# Substitutions in a nanobody against an archaeal nucleotidyl transferase domain protein

The target is a polymerase nucleotidyl transferase domain-containing protein from the TACK group of archaea, possibly just one domain of it.

Target sequence: MTENFNLKQRVAREAANLLYFGAEKEYKQAKNKAAQILGTNFLPSNLEVAVELDKIAEEKEGPTRRNRLICMRKEALQVMKLLREYKPLLIGSVWRGTIKVGSDIDIAVYTDEPEEIIEVLRNNGINVLKSNWANVNKRGETLESFHIYAQTEAKHSLEIVARKMEDYGKKRKCETFGDEIRGLKIKELEKVLQDNATQQFTPQ

Starting nanobody: DVQLVESGGGLVQPGGSLRLSCAASESIFKYYAMAWYRQGPGEQRELVAVIYRSGRTKYADSVKGRFTISRDNAKNMVYLLMSNLRPEDTAVYYCNRYLGGPWGQGTQVTVSS

Predicted structure:
């Protein structure tokens, strides 16, 4: 029990290090490589790795991490207000408060005409770098989303994921944290910035 | 592979009509809004008309009421019906996904009295 707990926690920490420094990009691969490095078959959950990743980011980035999160949340709010008609939702690490160096601002929008999102961004001076469809294929079902990659004035990476209108309100589970990806709507993000601008949204 | 092929251009008198055609690969046609652009002599390429996947359309002010964009989903074709043509409509016309590239050869439309 104690030996297995300690070893599994060490695998989680090592996997988090691999993810933080970019030696691995996927949780599954990072966990497998970390277990191999430590000579064990014990694998932590994705949540256990994510907890260690958040700790590493805090340790490595220090006091500026909090200021960067606030800046990214404020920039996200500005972009979401431009996209108000498209039901914008702040998601990803900026929503969760678990950013690290290189984290994107991720915003979901809902529209059947996703090119309009590019029009709005460009008309408001936002530099759109590229866009493409992505298919998330689940057994017998293809989930289509349109991805727009842009850069904010503060040079943070921005990813906008446009989903079909019929997908609005569908519950989405996070394979990393195991909870529902609730995100923040415009009014909710405004309240977070007013009340506790670095509030985290992770399962307890 | 062939992604976009424009056709249907030619020489026409003022007041005349032409129909431009664009054959698109299924991967482009089914997933994107489609558009016609044009580039006149010494000018930058400009948007003429857009047709979204929904069928909704948008036109440049200079062509409203004279040009009609349409799509045929069964044939993966986009059309531009140009009516009441003017000399200022003389340009190379390009079809593409809306806000995309790269560009094909285009089709020349010349309106000359």
């Amino acid at each position: 029990m104690t030996e297995n707990f300690n070893l599994k926690q060490r695998v989680a920490r090592e996997a988090a290090n691999l993810l933080y420094f970019g030696a691995e990009k996927e949780y599954k691969q990072a966990k497998n490589k970390a277990a191999q490095i430590l000579g064990t078959n014990f694998l932590p959950s994705n949540l256990e790795v994510a907890v260690e990743l958040d700790k590493i980011a805090e340790e490595k980035e220090g006091p500026t991490r909090r200021n960067r999160l606030i800046c990214m949340r404020k920039e996200a709010l500005q972009v979401m207000k431009l996209l108000r008609e498209y039901k914008p939702l702040l998601i990803g690490s900026v929503w969760r408060g678990t950013i690290k160096v290189g984290s994107d601002i991720d915003i979901a929008v809902y529209t059947d005409e996703p090119e309009e999102i590019i029009e709005v961004l460009r008309n408001n001076g936002i530099n759109v770098l590229k866009s493409n469809w992505a298919n998330v294929n689940k057994r017998g079902e293809t989930l289509e989303s349109f991805h727009i990659y842009a850069q904010t004035e503060a040079k943070h990476s921005l990813e906008i994921v446009a989903r079909k209108m019929e997908d609005y309100g569908k519950k989405r589970k996070c394979e990393t944290f195991g909870d529902e990806i609730r995100g923040l709507k415009i009014k909710e993000l405004e309240k977070v910035l007013q009340d506790n601008a670095t509030q985290q949204f992770t399962p307890q | 592979d062939v992604q976009l092929v424009e056709s249907g251009g030619g020489l026409v008198q003022p007041g005349g009509s032409l129909r431009l055609s664009c054959a698109a690969s299924e991967s482009i046609f089914k997933y994107y809004a489609m558009a016609w652009y044009r580039q006149g002599p010494g000018e930058q390429r400009e948007l003429v008309a857009v047709i979204y996947r929904s069928g909704r359309t948008k036109y440049a002010d200079s062509v409203k009421g004279r040009f009609t964009i349409s799509r045929d989903n069964a044939k993966n074709m986009v059309y531009l019906l140009m009516s009441n043509l003017r000399p200022e409509d003389t340009a190379v016309y390009y079809c593409n996904r809306y806000l995309g590239g790269p560009w094909g050869q285009g089709t020349q439309v010349t309106v000359s009295s």

Numbering runs sequentially along each chain, without an antibody scheme. The target site comprises loop residue E113, helix residues E115, E116, I118, E119 and R122, and strand residues S131, N132, W133, E144 and F146.

Every structure and outcome here is a computer prediction, with no laboratory measurement behind it. Each design is built from and compared with the incumbent, the best so far.

## Y52→V

Problem: Binder Y52, in CDR2, lies against target E113 and E116 and hydrogen-bonds to E119. Can valine replace it?

Solution: The design is predicted to bind far worse and is not carried forward. No reliable pose emerges, probably because valine lacks both tyrosine's reach and its hydroxyl.

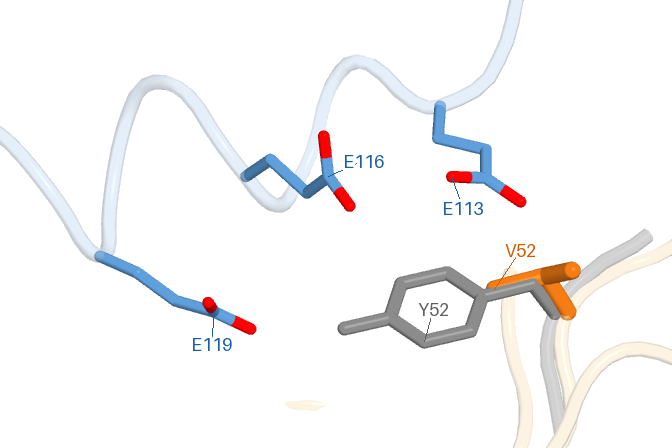
Y52→V overlaid on the earlier pose, with the old side chain gray, the new one orange and target E113, E116 and E119 blue. In every panel, a dashed line is a polar contact in that particular model; the text follows the consensus of the predictions, so the two can differ.

## Y52→R

Problem: Binder Y52 touches target E113, E116 and E119, all acidic. How does arginine fare there?

Solution: The calculation strongly disfavors it and cannot place the nanobody with confidence. Complementary charge apparently cannot replace a rigid ring that presents a hydroxyl. The incumbent stays.

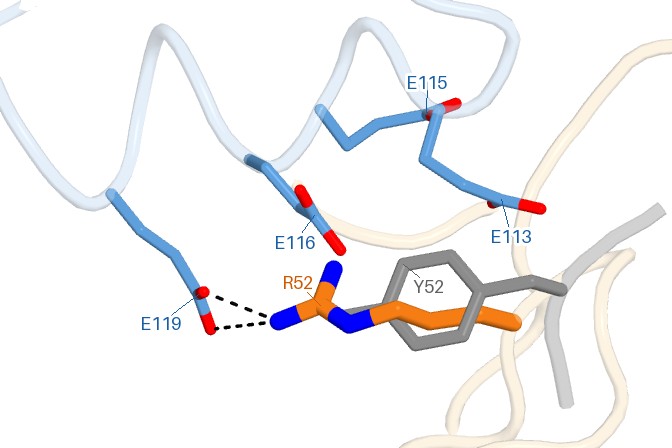
Y52→R near target E113, E115, E116 and E119.

## Y31→I

Problem: Binder Y31, in CDR1, rests on target W133 and E144, and its backbone hydrogen-bonds to W133. What does isoleucine do?

Solution: It is expected to hurt badly, so Y31 remains. The pose becomes uncertain; a short, branched, nonpolar side chain may cover W133 poorly while offering E144 no partner.

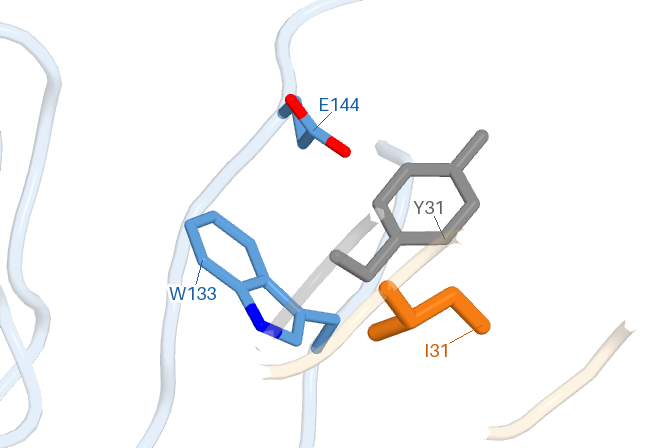
Y31→I beside target W133 and E144.

## Y31→R and R53→H

Problem: Binder Y31 contacts target W133 and E144, while R53 in CDR2 only grazes W133. What if they become arginine and histidine?

Solution: This design is predicted to bind better and becomes the incumbent. R31 retains tyrosine's contacts and adds a salt bridge to E144; H53 makes no persistent target contact. The bridge is a plausible reason, but neither substitution is tested alone.

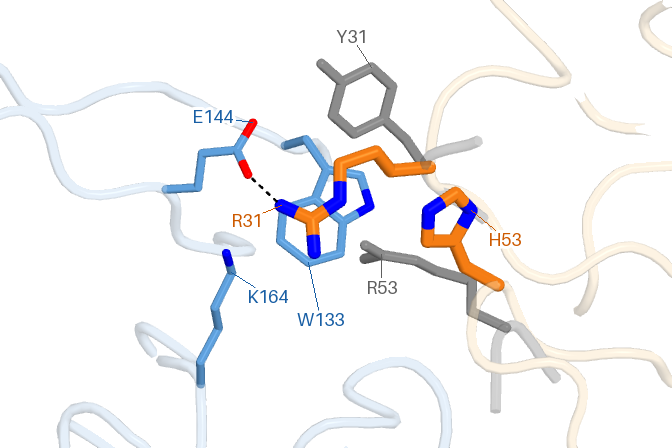
Y31→R and R53→H, with target W133, E144 and K164.

## Y32→H

Problem: Binder Y32, in CDR1, nestles against target W133 and F146. Does histidine suit this spot?

Solution: The calculation disfavors it, and Y32 stays. H32 touches only W133. Binder L99 gains contact with target E119, but hydrogen bonds vanish between binder R31 and W133, binder Y52 and E119, and binder R97 and the S131 backbone. The smaller ring likely seats the nanobody less well.

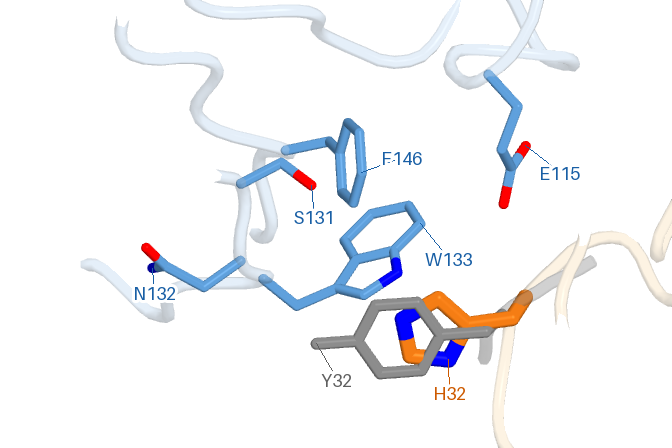
Y32→H among target S131, N132, W133 and F146.

## R31→V

Problem: Binder R31 lies along target W133, bonds to it through the backbone and forms a salt bridge with E144. What happens with valine?

Solution: Predicted binding is far worse, with no dependable pose, and R31 is kept. Like isoleucine, valine presumably lacks the reach and polarity to serve both neighbors.

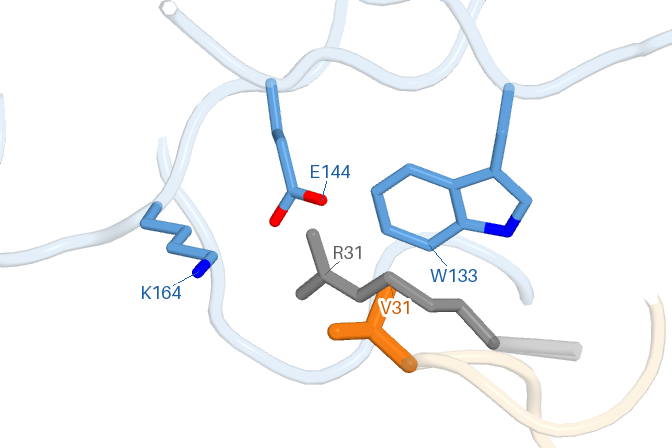
R31→V near target W133, E144 and K164.

## A33→G

Problem: Binder A33, in CDR1, touches target E115 and hydrogen-bonds to it through the backbone. What does glycine change?

Solution: The substitution is expected to hurt, so alanine remains. G33 keeps the hydrogen bond but loses the packing, suggesting that even a methyl group fills useful space.

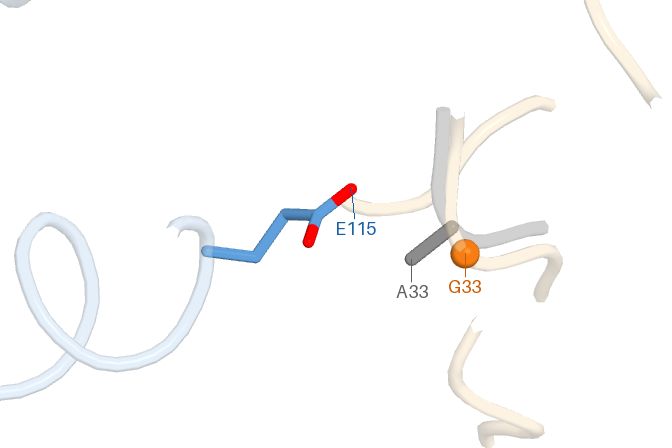
A33→G beside target E115.

## Y52→S

Problem: Binder Y52 leans on target E113 and E116 and hydrogen-bonds to E119. Can serine, which also has a hydroxyl, do that job?

Solution: Serine is strongly disfavored by the calculation, and the incumbent holds. No trustworthy pose results. The hydroxyl probably needs the ring to carry it to E119 and cover the other glutamates.

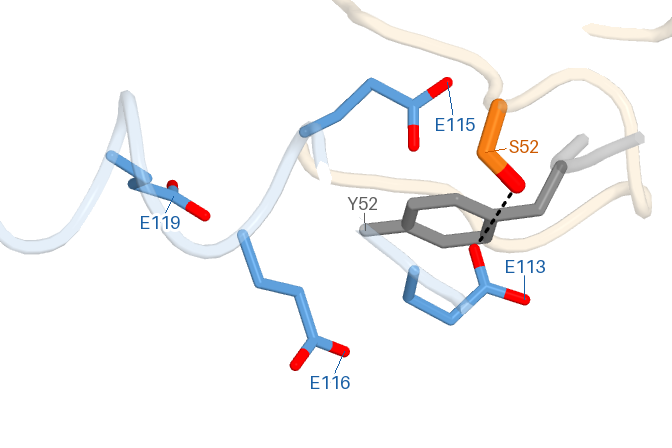
Y52→S near target E113, E115, E116 and E119.

## R31→F and Y52→R

Problem: Binder R31 engages target W133 and E144, and Y52 engages E113, E116 and E119. What if they become phenylalanine and arginine, respectively?

Solution: The pair is predicted to bind far worse and is dropped. Its pose is unresolved. Y52→R alone fares similarly in the starting design, so this says little about F31.

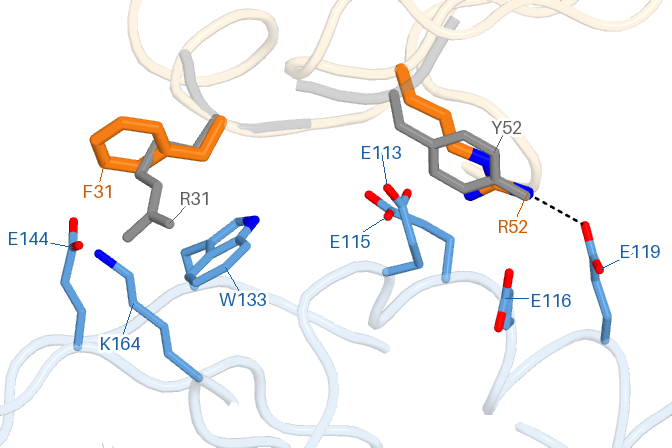
Y52→R and R31→F, with target E113, E116, E119, W133 and E144.

## R31→K and R56→E

Problem: Binder R31 contacts target W133 and pairs with E144; R56, in CDR2, rests on E113 and forms salt bridges with E113 and E116. How do lysine at 31 and glutamate at 56 fare?

Solution: Together they are expected to hurt greatly, leaving the incumbent in place. No convincing pose appears. E56 would plausibly repel the target's glutamates, and lysine lacks arginine's flat tip, but their effects cannot be separated.

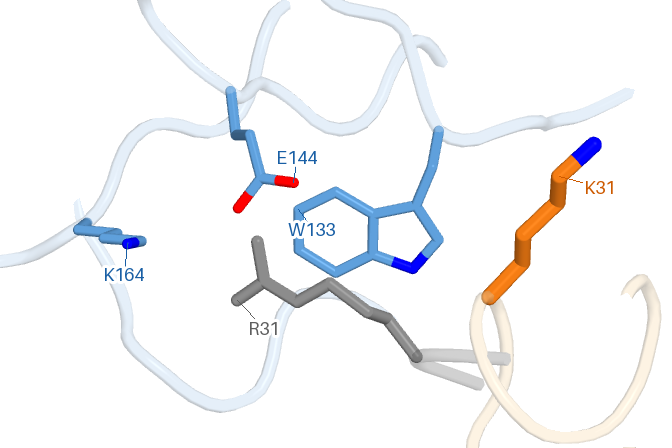
R31→K overlaid on the earlier pose, near target W133, E144 and K164.

## L99→F

Problem: Binder L99, in CDR3, sits against target I118 on the helix. What does phenylalanine do there?

Solution: The calculation favors this design, which becomes the incumbent. F99 keeps I118 and also reaches E119 and R122, while binder Y32 gains a hydrogen bond to the target W133 backbone. The broader ring likely covers more of the helix, including the nonpolar stems of its charged residues.

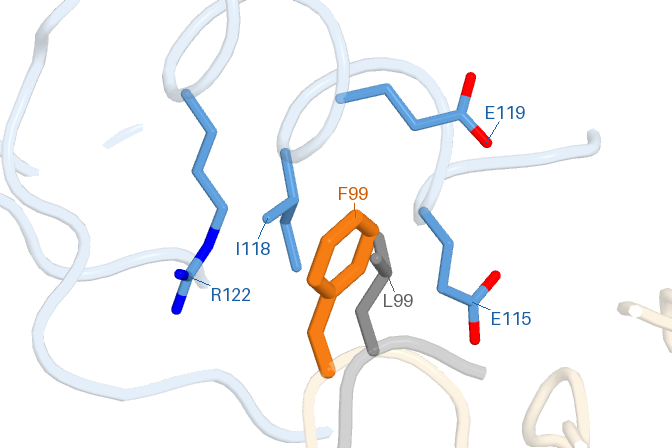
L99→F among target E115, I118, E119 and R122.

## Y32→H alongside F99

Problem: Binder Y32 now touches target N132, W133 and F146 and hydrogen-bonds to the W133 backbone. How does histidine fare in this setting?

Solution: It is again predicted to bind worse, and tyrosine stays. H32 retains only its packing with W133, probably being too short to span this patch.

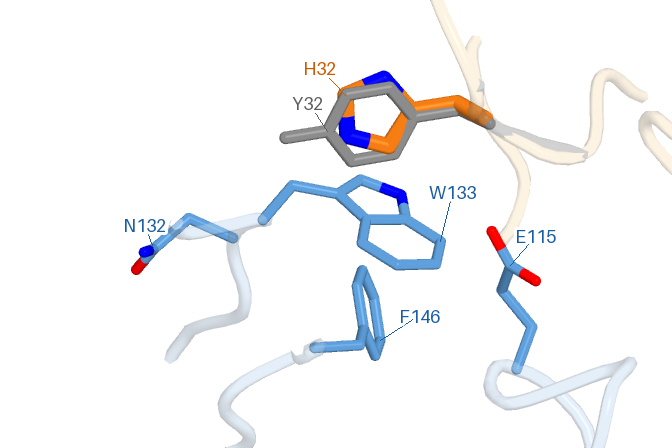
Y32→H near target E115, N132, W133 and F146.

## R31→F and F99→W

Problem: Binder R31 meets target W133 and E144, while F99 covers I118, E119 and R122. What follows from phenylalanine at 31 and tryptophan at 99?

Solution: Predicted binding falls sharply, so neither is kept. The nanobody has no well-defined placement. F31 cannot form the salt bridge and W99 may be too bulky; either or both could be responsible.

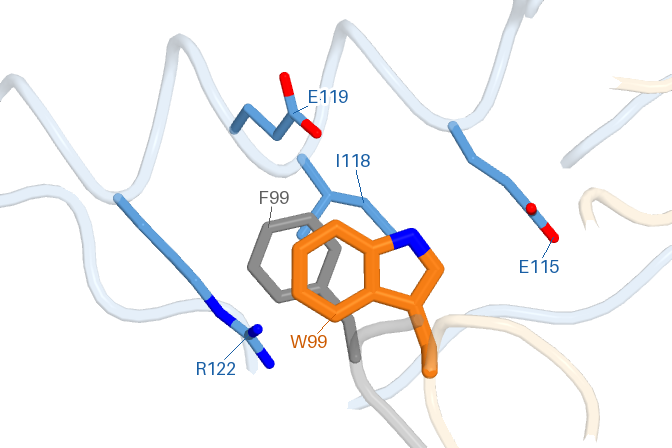
F99→W near target E115, I118, E119 and R122.

## Y32→F

Problem: Binder Y32 contacts target N132, W133 and F146, with a hydrogen bond to the W133 backbone. What if phenylalanine removes its hydroxyl?

Solution: The substitution is expected to hurt and is not adopted. F32 still touches W133 and F146 but loses N132 and the hydrogen bond. Binder R31 and R97 lose hydrogen bonds to target W133 and the S131 backbone, respectively, and binder R56 stops packing against E113. The hydroxyl seems to steady the wider interface.

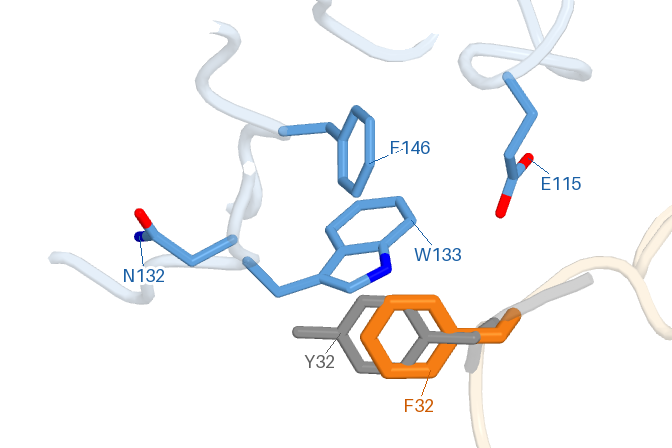
Y32→F among target E115, N132, W133 and F146.

## A33→E

Problem: Binder A33 sits against target E115, held by a backbone hydrogen bond. How does glutamate fit?

Solution: The calculation heavily disfavors it and finds no credible pose, so A33 stays. Glutamate probably crowds a tight spot and repels E115.

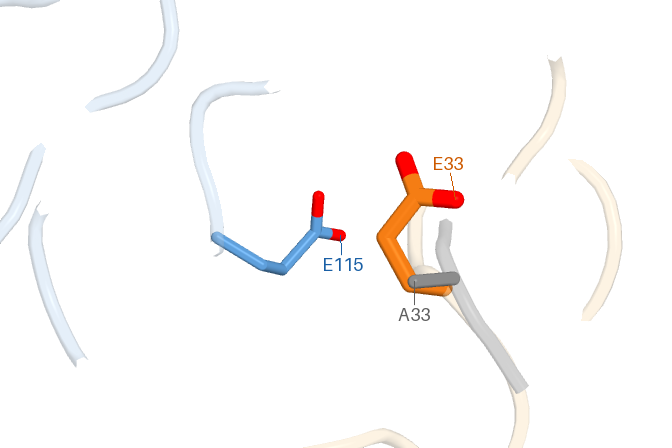
A33→E overlaid on the earlier pose, beside target E115.

## Y32→D

Problem: Binder Y32 spans target N132, W133 and F146 and bonds to the W133 backbone. What does aspartate do here?

Solution: The design is predicted to bind far worse, with an uncertain pose, and the incumbent stands. A short, charged side chain likely makes a poor partner for these aromatic rings.

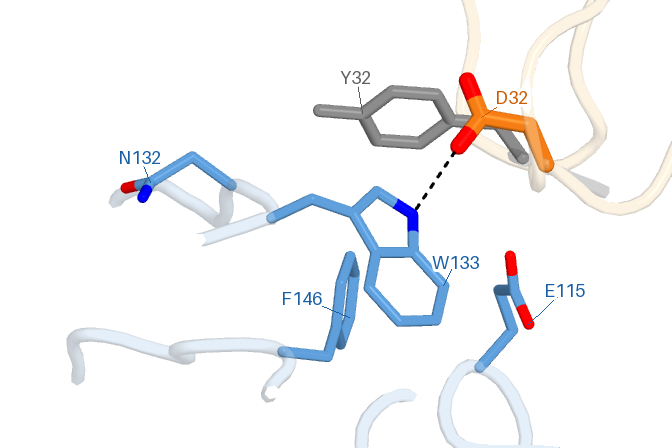
Y32→D near target E115, N132, W133 and F146.

## The resulting nanobody

The best design carries Y31→R, R53→H and L99→F. It is predicted to bind far better than the start, with moderate confidence in the modelled interface.

Final sequence: DVQLVESGGGLVQPGGSLRLSCAASESIFKRYAMAWYRQGPGEQRELVAVIYHSGRTKYADSVKGRFTISRDNAKNMVYLLMSNLRPEDTAVYYCNRYFGGPWGQGTQVTVSS

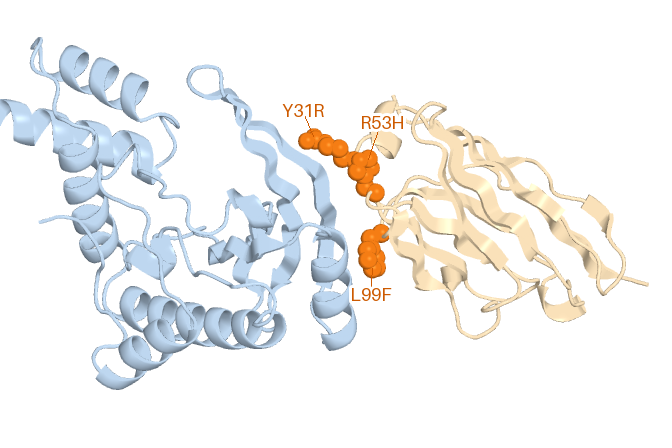
The final complex, with the target pale blue, the binder pale orange and side chains that differ from the start as orange spheres.

## What this target wants

Against the target's strands, the predictions favor a long side chain with a polar tip at binder position 31, best of all arginine (introduced together with H53), lying on W133 and pairing with E144. At 32 they favor tyrosine, whose ring and hydroxyl both appear useful.

Against the helix, they favor alanine at 33 beside E115, tyrosine at 52 among the glutamates, and phenylalanine at 99 across I118, E119 and R122. Binder S54, R56, K58 and Y98 also engage the acidic patch, and R97 bonds to target S131, though none is tested alone.

The predictions disfavor short, branched side chains at 31, losing the methyl at 33, acidic residues at 32 or 33, and every tested replacement of Y32 or Y52. F31, K31, E56 and W99 appear only in disfavored pairs, so their individual effects remain uncertain.